Scientist: The target is an adenylyl-sulfate kinase from a Cytophagales bacterium, and the binder is a nanobody.

Target sequence: MILWIAGQSKSGKTTLAKEFIKRIPDAVHLDGDRMRDTINKDLGLSQSDREENCWRIARLASELESQGKDVIVSVIAPYRELRWDIKRTIDCNFIILQGGMEHPDYPFEYDECACHSSSRNCAN

Starting nanobody: DVQLQESGGGLVQAGGSLRLSCAASGSVSRILIMGWWRQAPGKEREFVARIILDRLTELADSVKGRFTISIDSAENTLALQMNRLKPEDTAVYYCFALTRNKYWGQGTQVTVSS

Folding the sequences together gives this model.
């Protein structure tokens, strides 16, 4: 299982991820800030770099799942089409948190809950 | 495994209320998320409401202020209280549960007449 907690900075993504880990203590937690401090420290804050950061984490999550791990991801993932493409590629479950700090350079694009054309775009 | 059984659907006039229930059985202690999705004729299935870790609730914008989601942990029963129903709420409503796997109920029809 891959569970992806998305939302603005300070929306509570990491806090919720830790609550899931209490319920699934063997889950692997892929936190966006930790990934940027380690395997993704070459990436900046441009849109292309934010998309690459998300794709590297998505591919890592998929590999870990293929080895029988449950994976909890806490990454902003602000772009709606990016989340749709990831969901179609790795079949993950998104939870999109409201609130937090809006960033003027990359505003969070929330999903249209009633307007999702496929069940794969919902948080299940 | 988890088994889900919905109840409480039916026909109601616009402005009326219905309460849906979903009884969960089997490996219920492993449930991380429970919720409701709906599918209207000719449309894709859409999110309605969910409870995350038995405490954090989320509702679709289209139902905020009209619908309330709750869970009875002792009975492992998810409820959806639907007030001020509109014809556009007409759909089959599906109960959903997430463990390591996804589980769906068979659905219950809700029809709101104008």
């Amino acid at each position: 299982m891959i569970l992806w907690i998305a939302g603005q900075s300070k929306s509570g993504k990491t806090t919720l991820a830790k609550e899931f880990i209490k319920r699934i203590p063997d889950a692997v937690h892929l936190d966006g800030d930790r990934m940027r401090d380690t395997i993704n420290k070459d990436l900046g804050l441009s849109q292309s770099d934010r998309e690459e950061n998300c794709w590297r984490i998505a591919r890592l999550a998929s590999e870990l799942e293929s080895q029988g791990k449950d994976v909890i991801v806490s990454v902003i993932a602000p772009y709606r089409e990016l989340r749709w493409d990831i969901k179609r590629t790795i079949d993950c479950n998104f939870i999109i948190l409201q609130g937090g700090m809006e960033h003027p350079d990359y505003p969070f694009e929330y999903d249209e809950c009633a307007c999702h054309s496929s069940s794969r775009n919902c948080a299940n | 495994d988890v088994q889900l059984q919905e109840s409480g659907g039916g026909l109601v006039q616009a402005g009326g209320s219905l309460r849906l229930s979903c009884a969960a059985s089997g490996s219920v202690s492993r449930i991380l998320i429970m919720g409701w999705w709906r599918q209207a004729p000719g449309k894709e299935r859409e999110f309605v409401a969910r409870i995350i870790l038995d405490r954090l609730t989320e509702l679709a914008d289209s139902v905020k202020g009209r619908f309330t989601i709750s869970i009875d942990s002792a009975e492992n029963t998810l409820a959806l209280q639907m007030n001020r129903l509109k014809p556009e709420d007409t759909a089959v409503y599906y109960c959903f549960a997430l463990t390591r796997n996804k589980y769906w109920g068979q659905g219950t029809q809700v029809t709101v007449s104008s």

Where does it sit?

Colleague: Numbering each chain sequentially, with no antibody scheme, CDR1 and CDR2 cover the target's helical stretch from L16 to R23 and its strand residue I95. CDR3 reaches target M1, N93, D70 and D91. Every structure and effect here is predicted, and none comes from measurement.

Scientist: What does K102S in CDR3 do?

Colleague: It is predicted to impair binding. The lysine forms a salt bridge with target D91 and a hydrogen bond to the backbone of target N124, while serine only grazes target N93. The nanobody also shifts, trading contacts elsewhere, so the lost bonds may not be the whole cause.

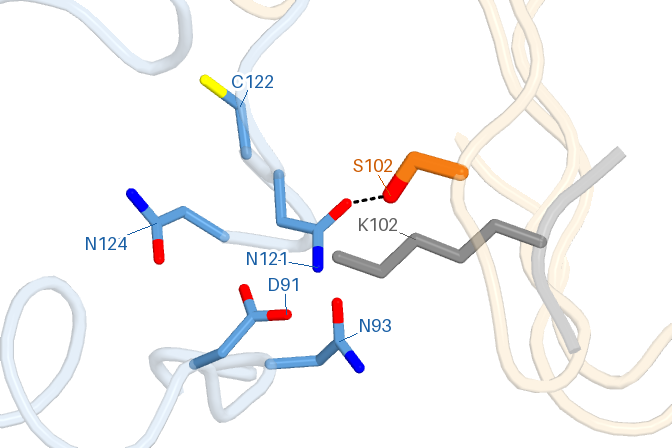
K102S near target D91, N93 and N124, with the old side chain gray, the new one orange and target residues blue. Here and below, any dashes link polar atoms that lie close in one sampled model; the text follows the consensus of the predictions, so the two can differ.

Scientist: And L98F, in the same loop?

Colleague: Predicted affinity falls. Phenylalanine keeps leucine's contacts with target M1 and N93, but the binder's L32 loses M1. The ring may be too bulky for this shared space.

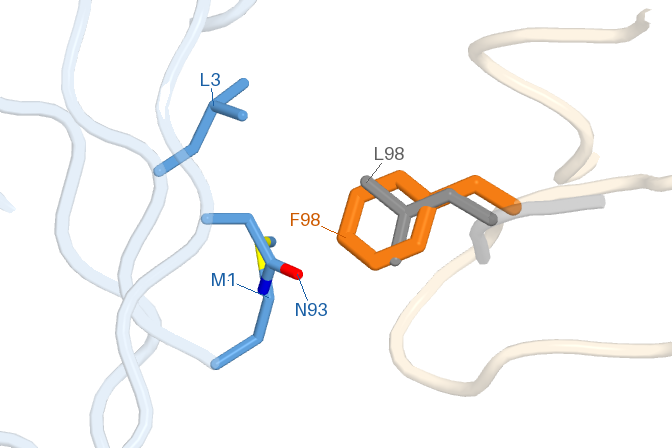
L98F beside target M1, L3 and N93.

Scientist: How does R50L in CDR2 fare?

Colleague: This variant underperforms in silico. Arginine lightly brushes the target strand from F94 to I96, whereas leucine makes no lasting contact. The pose moves, and the binder's I52 and L98 lose target I95 and N93 respectively. The long arginine may help set the docking position.

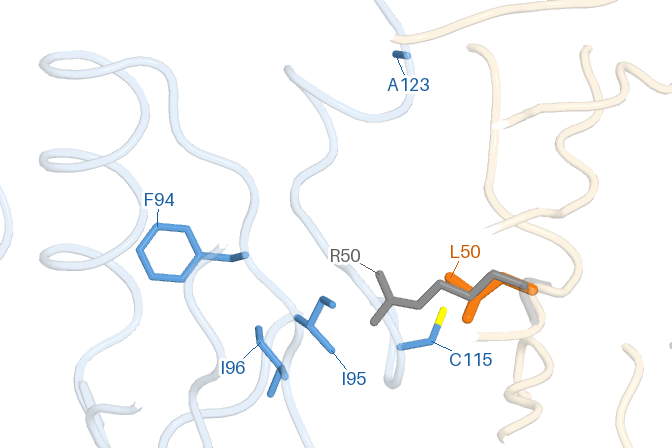
R50L near target F94, I95 and I96.

Scientist: What about I33F in CDR1 together with T99S in CDR3?

Colleague: The pair is expected to enhance affinity and becomes the current lead. Phenylalanine rests against target I95 as isoleucine did, and serine skims target M1 and now I24 too. Elsewhere, the binder's R50 hydrogen-bonds to the target's F94 backbone, its D54 forms a salt bridge with target R23, and its L98 reaches target L3. That suggests better seating, though neither edit can be credited alone.

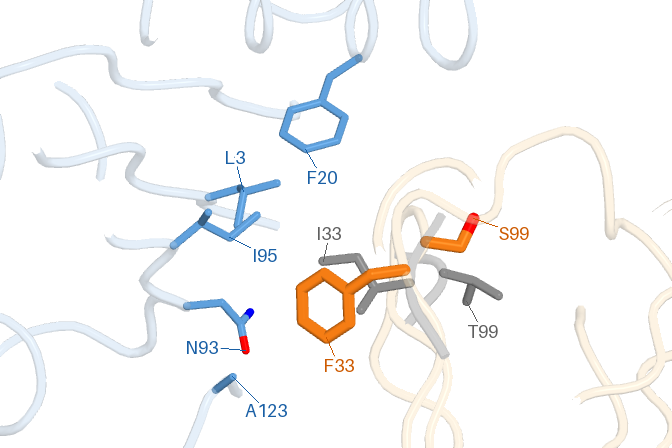
I33F and T99S, with target L3, F20, N93 and I95.

Scientist: On that background, what does R100L in CDR3 do?

Colleague: It is predicted to be harmful. Leucine keeps arginine's contact with target I24 but gives up the packing and salt bridge with target D70, and the binder's L98 loses target M1. A hydrocarbon side chain cannot pair with a carboxylate, which probably explains the cost.

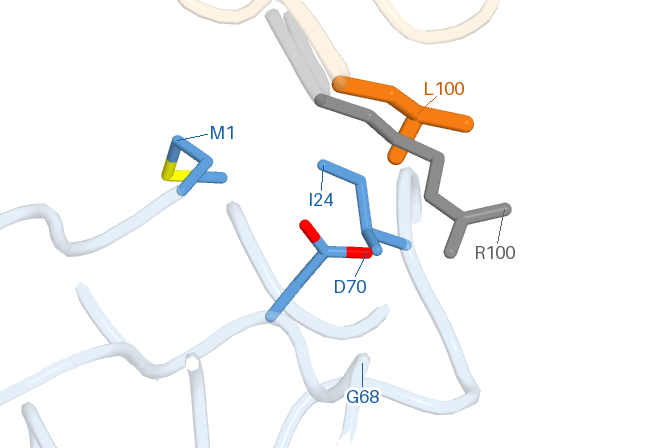
R100L near target I24 and D70.

Scientist: And L98W?

Colleague: Predicted affinity falls sharply. Leucine nestles against target M1, L3 and N93, but with tryptophan the complex cannot be placed reliably. Taken with the phenylalanine variant, this suggests too little room for aromatic rings.

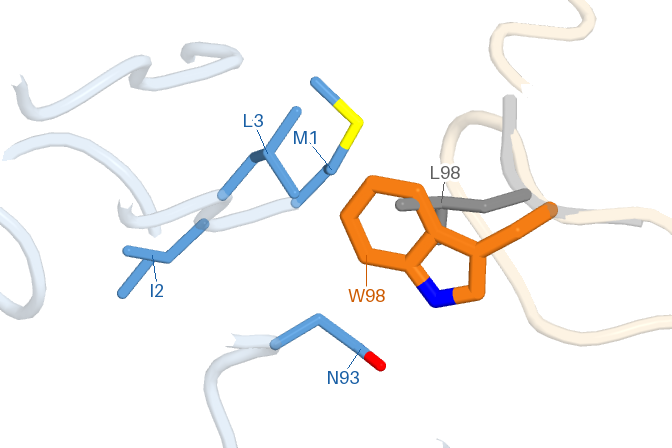
L98W with target M1, L3 and N93.

Scientist: What happens with S99A?

Colleague: It underperforms the current lead in silico. Both residues only skim target M1 and I24, although the binder's neighboring L98 loses M1. The hydroxyl might support the loop's shape, but the direct contacts offer no explanation.

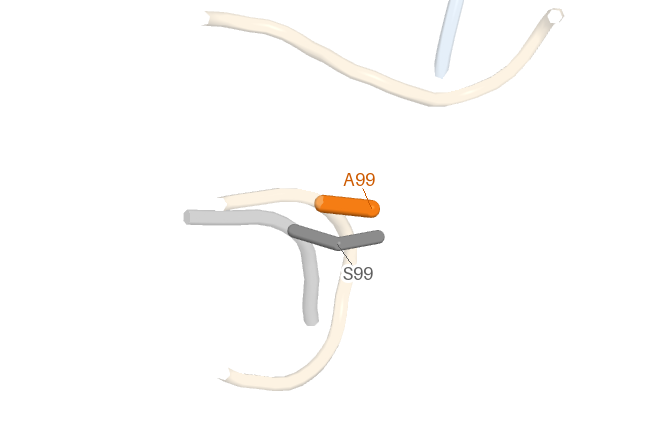
S99A, with no target residue close enough to draw.

Scientist: How does K102S behave in the current lead?

Colleague: Here it is predicted to be harmless, though no better, so lysine stays. The salt bridge to target D91 again gives way to a faint contact with target N93. This time there is no hydrogen bond to target N124 to lose and the pose holds, which may explain the difference.

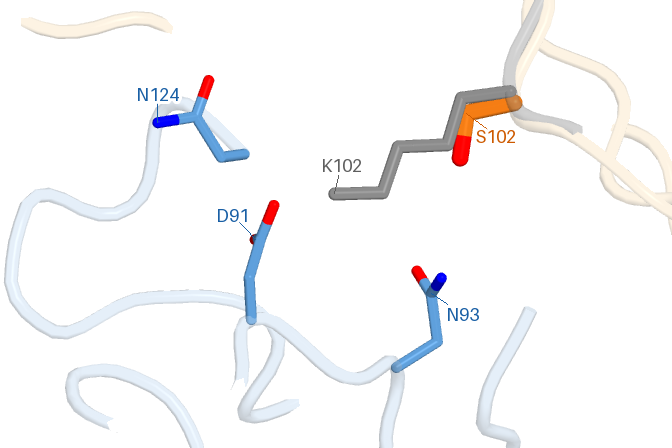
K102S in the current lead, near target D91, N93 and N124.

Scientist: What about I52V in CDR2?

Colleague: Predicted affinity is essentially unchanged, and isoleucine stays. Valine is one carbon smaller yet still lies against target F20 and I95, so either branched hydrophobic residue seems to suit this patch.

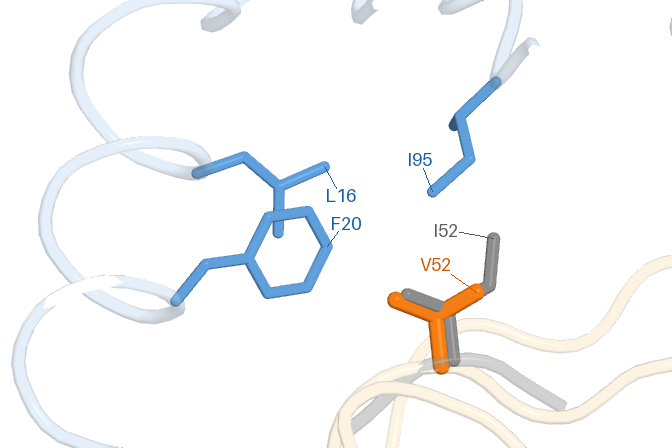
I52V beside target L16, F20 and I95.

Scientist: And L53Q next door?

Colleague: It performs about equally in silico and is not carried forward. Leucine spans target L16, E19, F20 and R23. Glutamine keeps the last two and hydrogen-bonds to R23, while the binder's I52 picks up L16 and its D54 loses the R23 salt bridge. The gains and losses plausibly cancel.

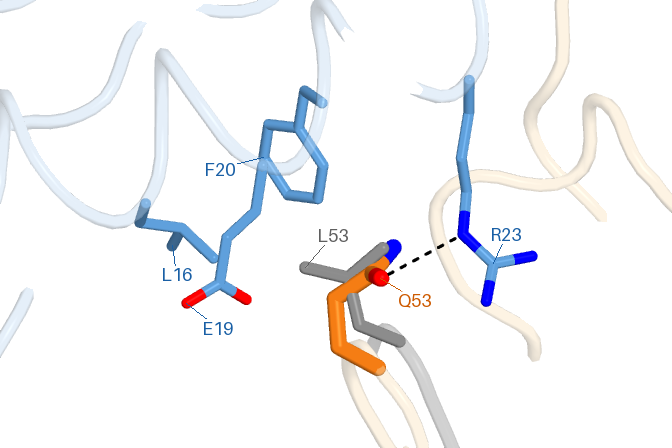
L53Q along target L16, E19, F20 and R23.

Scientist: What do I52R and L59I, both in CDR2, do together?

Colleague: They are predicted to impair binding severely, and no trustworthy arrangement of the complex emerges. Beforehand, the binder's I52 sits against target F20 and I95, while its L59 has no persistent contact. Forcing a charge into that hydrophobic patch is the likelier problem, but the edits are not separated.

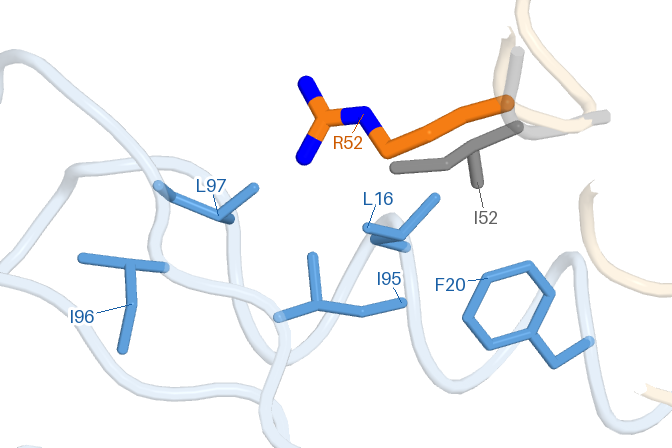
I52R from the variant also carrying L59I, near target L16, F20 and I95.

Scientist: How about N101G in CDR3?

Colleague: This variant outperforms the current lead in silico and replaces it. Neither asparagine nor glycine touches the target consistently, and the binder's F33 switches from target I95 to N93. Glycine may let the loop adopt a more suitable turn, but the contacts do not establish why it helps.

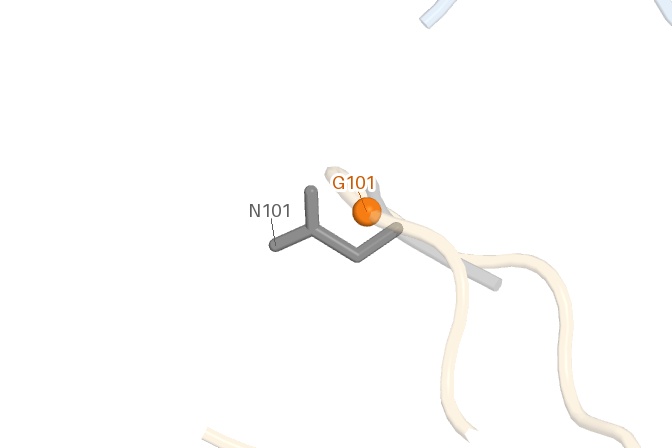
N101G, with no target residue near enough to show.

Scientist: With glycine in place, what does R55F in CDR2 do?

Colleague: It is expected to reduce affinity. Arginine makes slight contact with target E19, and phenylalanine finds no steady partner. The edit may remove a loose electrostatic attraction while leaving a hydrophobic ring exposed.

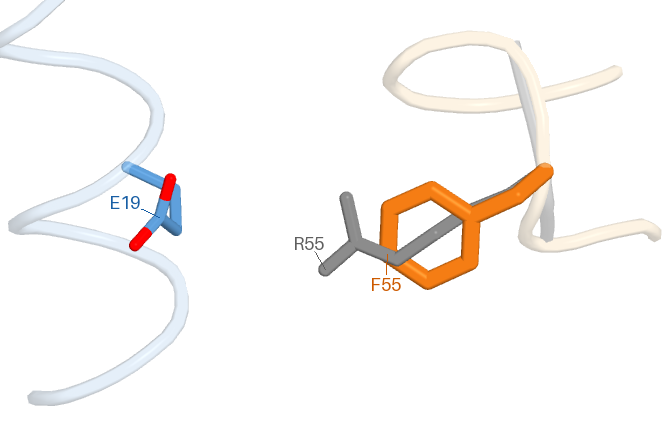
R55F near target E19.

Scientist: And E58Y, also in CDR2?

Colleague: That is predicted to be harmful. Glutamate brushes target I95 and I96, while tyrosine only grazes target L97. The binder's F33 moves from target N93 back to I95, and its R50 loses the hydrogen bond to the target's F94 backbone. The ring seems to disturb that bond without supplying much packing.

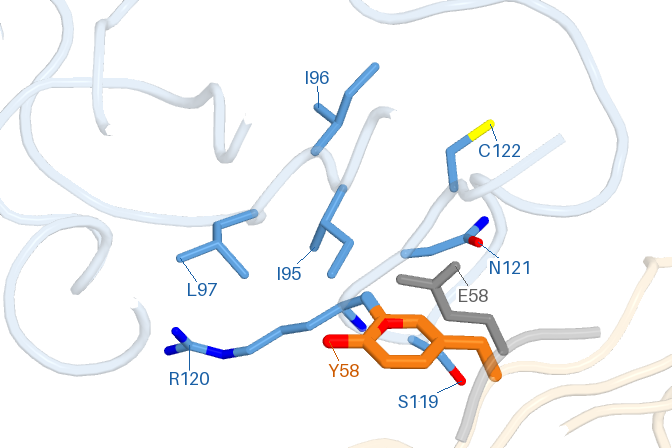
E58Y near target I95, I96 and L97.

Scientist: What about K102F?

Colleague: Predicted affinity drops steeply. The salt bridge to target D91 becomes marginal contact with target M1, D91 and N93, although the binder's F33 regains target I95. Since serine is tolerated on one background, charge loss alone is an unlikely explanation. A bulky nonpolar ring probably suits this polar spot poorly.

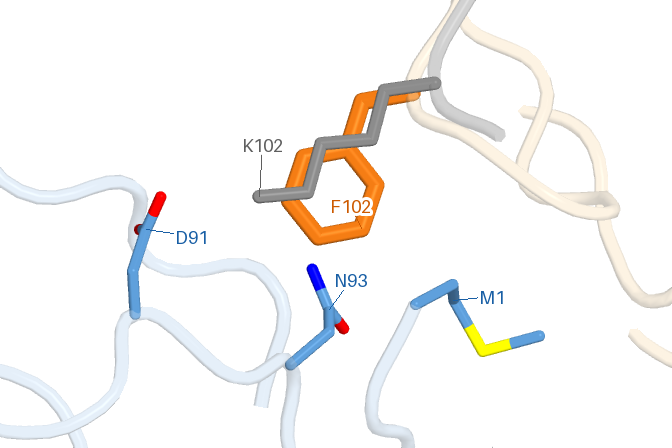
K102F with target M1, D91 and N93.

Scientist: And L56R in CDR2?

Colleague: It is predicted to improve binding and becomes the current lead. Leucine by now only grazes target L16, and arginine just brushes target L97. The new contacts lie elsewhere: the binder's F33 and R50 meet target I95, and framework F47 meets target N124. Arginine forms no salt bridge with the target, so the benefit may come indirectly from reseating.

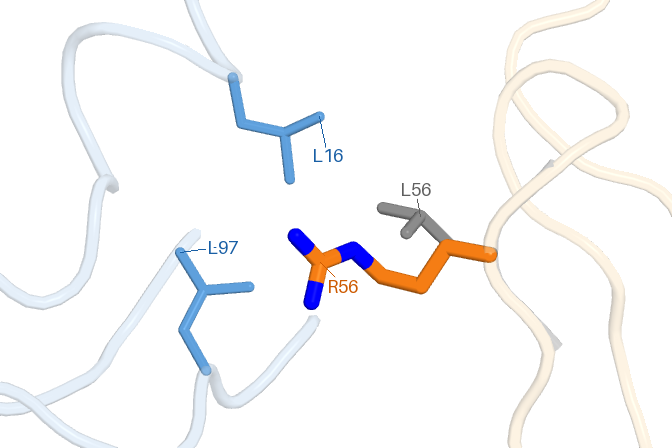
L56R near target L16 and L97.

Scientist: Which design is best overall?

Colleague: The one carrying I33F, T99S, N101G and L56R. It far outperforms the starting nanobody in silico, and its interface is modelled with confidence.

Final nanobody: DVQLQESGGGLVQAGGSLRLSCAASGSVSRILFMGWWRQAPGKEREFVARIILDRRTELADSVKGRFTISIDSAENTLALQMNRLKPEDTAVYYCFALSRGKYWGQGTQVTVSS

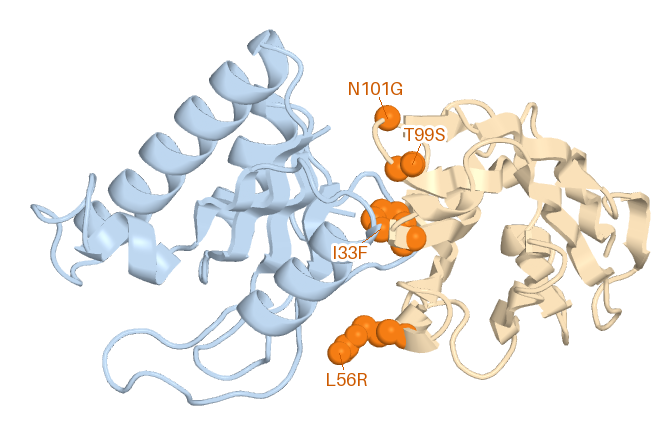
The final complex, with the target pale blue, the binder pale orange and side chains that differ from the start as orange spheres.

Scientist: So what does this target want from a binder?

Colleague: The predictions favor a hydrophobic center with polar anchors around it. The binder's L32, F33 and I52 cover target F20, I24, N93 and I95, with valine also acceptable at 52. Leucine or glutamine at 53 fits along the helix, and leucine at 98 suits target M1, L3 and N93.

Around that center, binder R100 pairs with target D26 and D70, and binder K102 with target D91. The binder's R50 bonds to the target's F94 backbone and N124, while its D54 and CDR1 backbone hold target R23. Framework residues add contacts with target C115 and N124. At binder positions with little direct contact, the predictions favor serine over alanine at 99, glycine at 101 and arginine at 56.

They disfavor aromatic rings at binder positions 55, 58, 98 and 102, leucine in place of R50 or R100, and probably a charge at 52.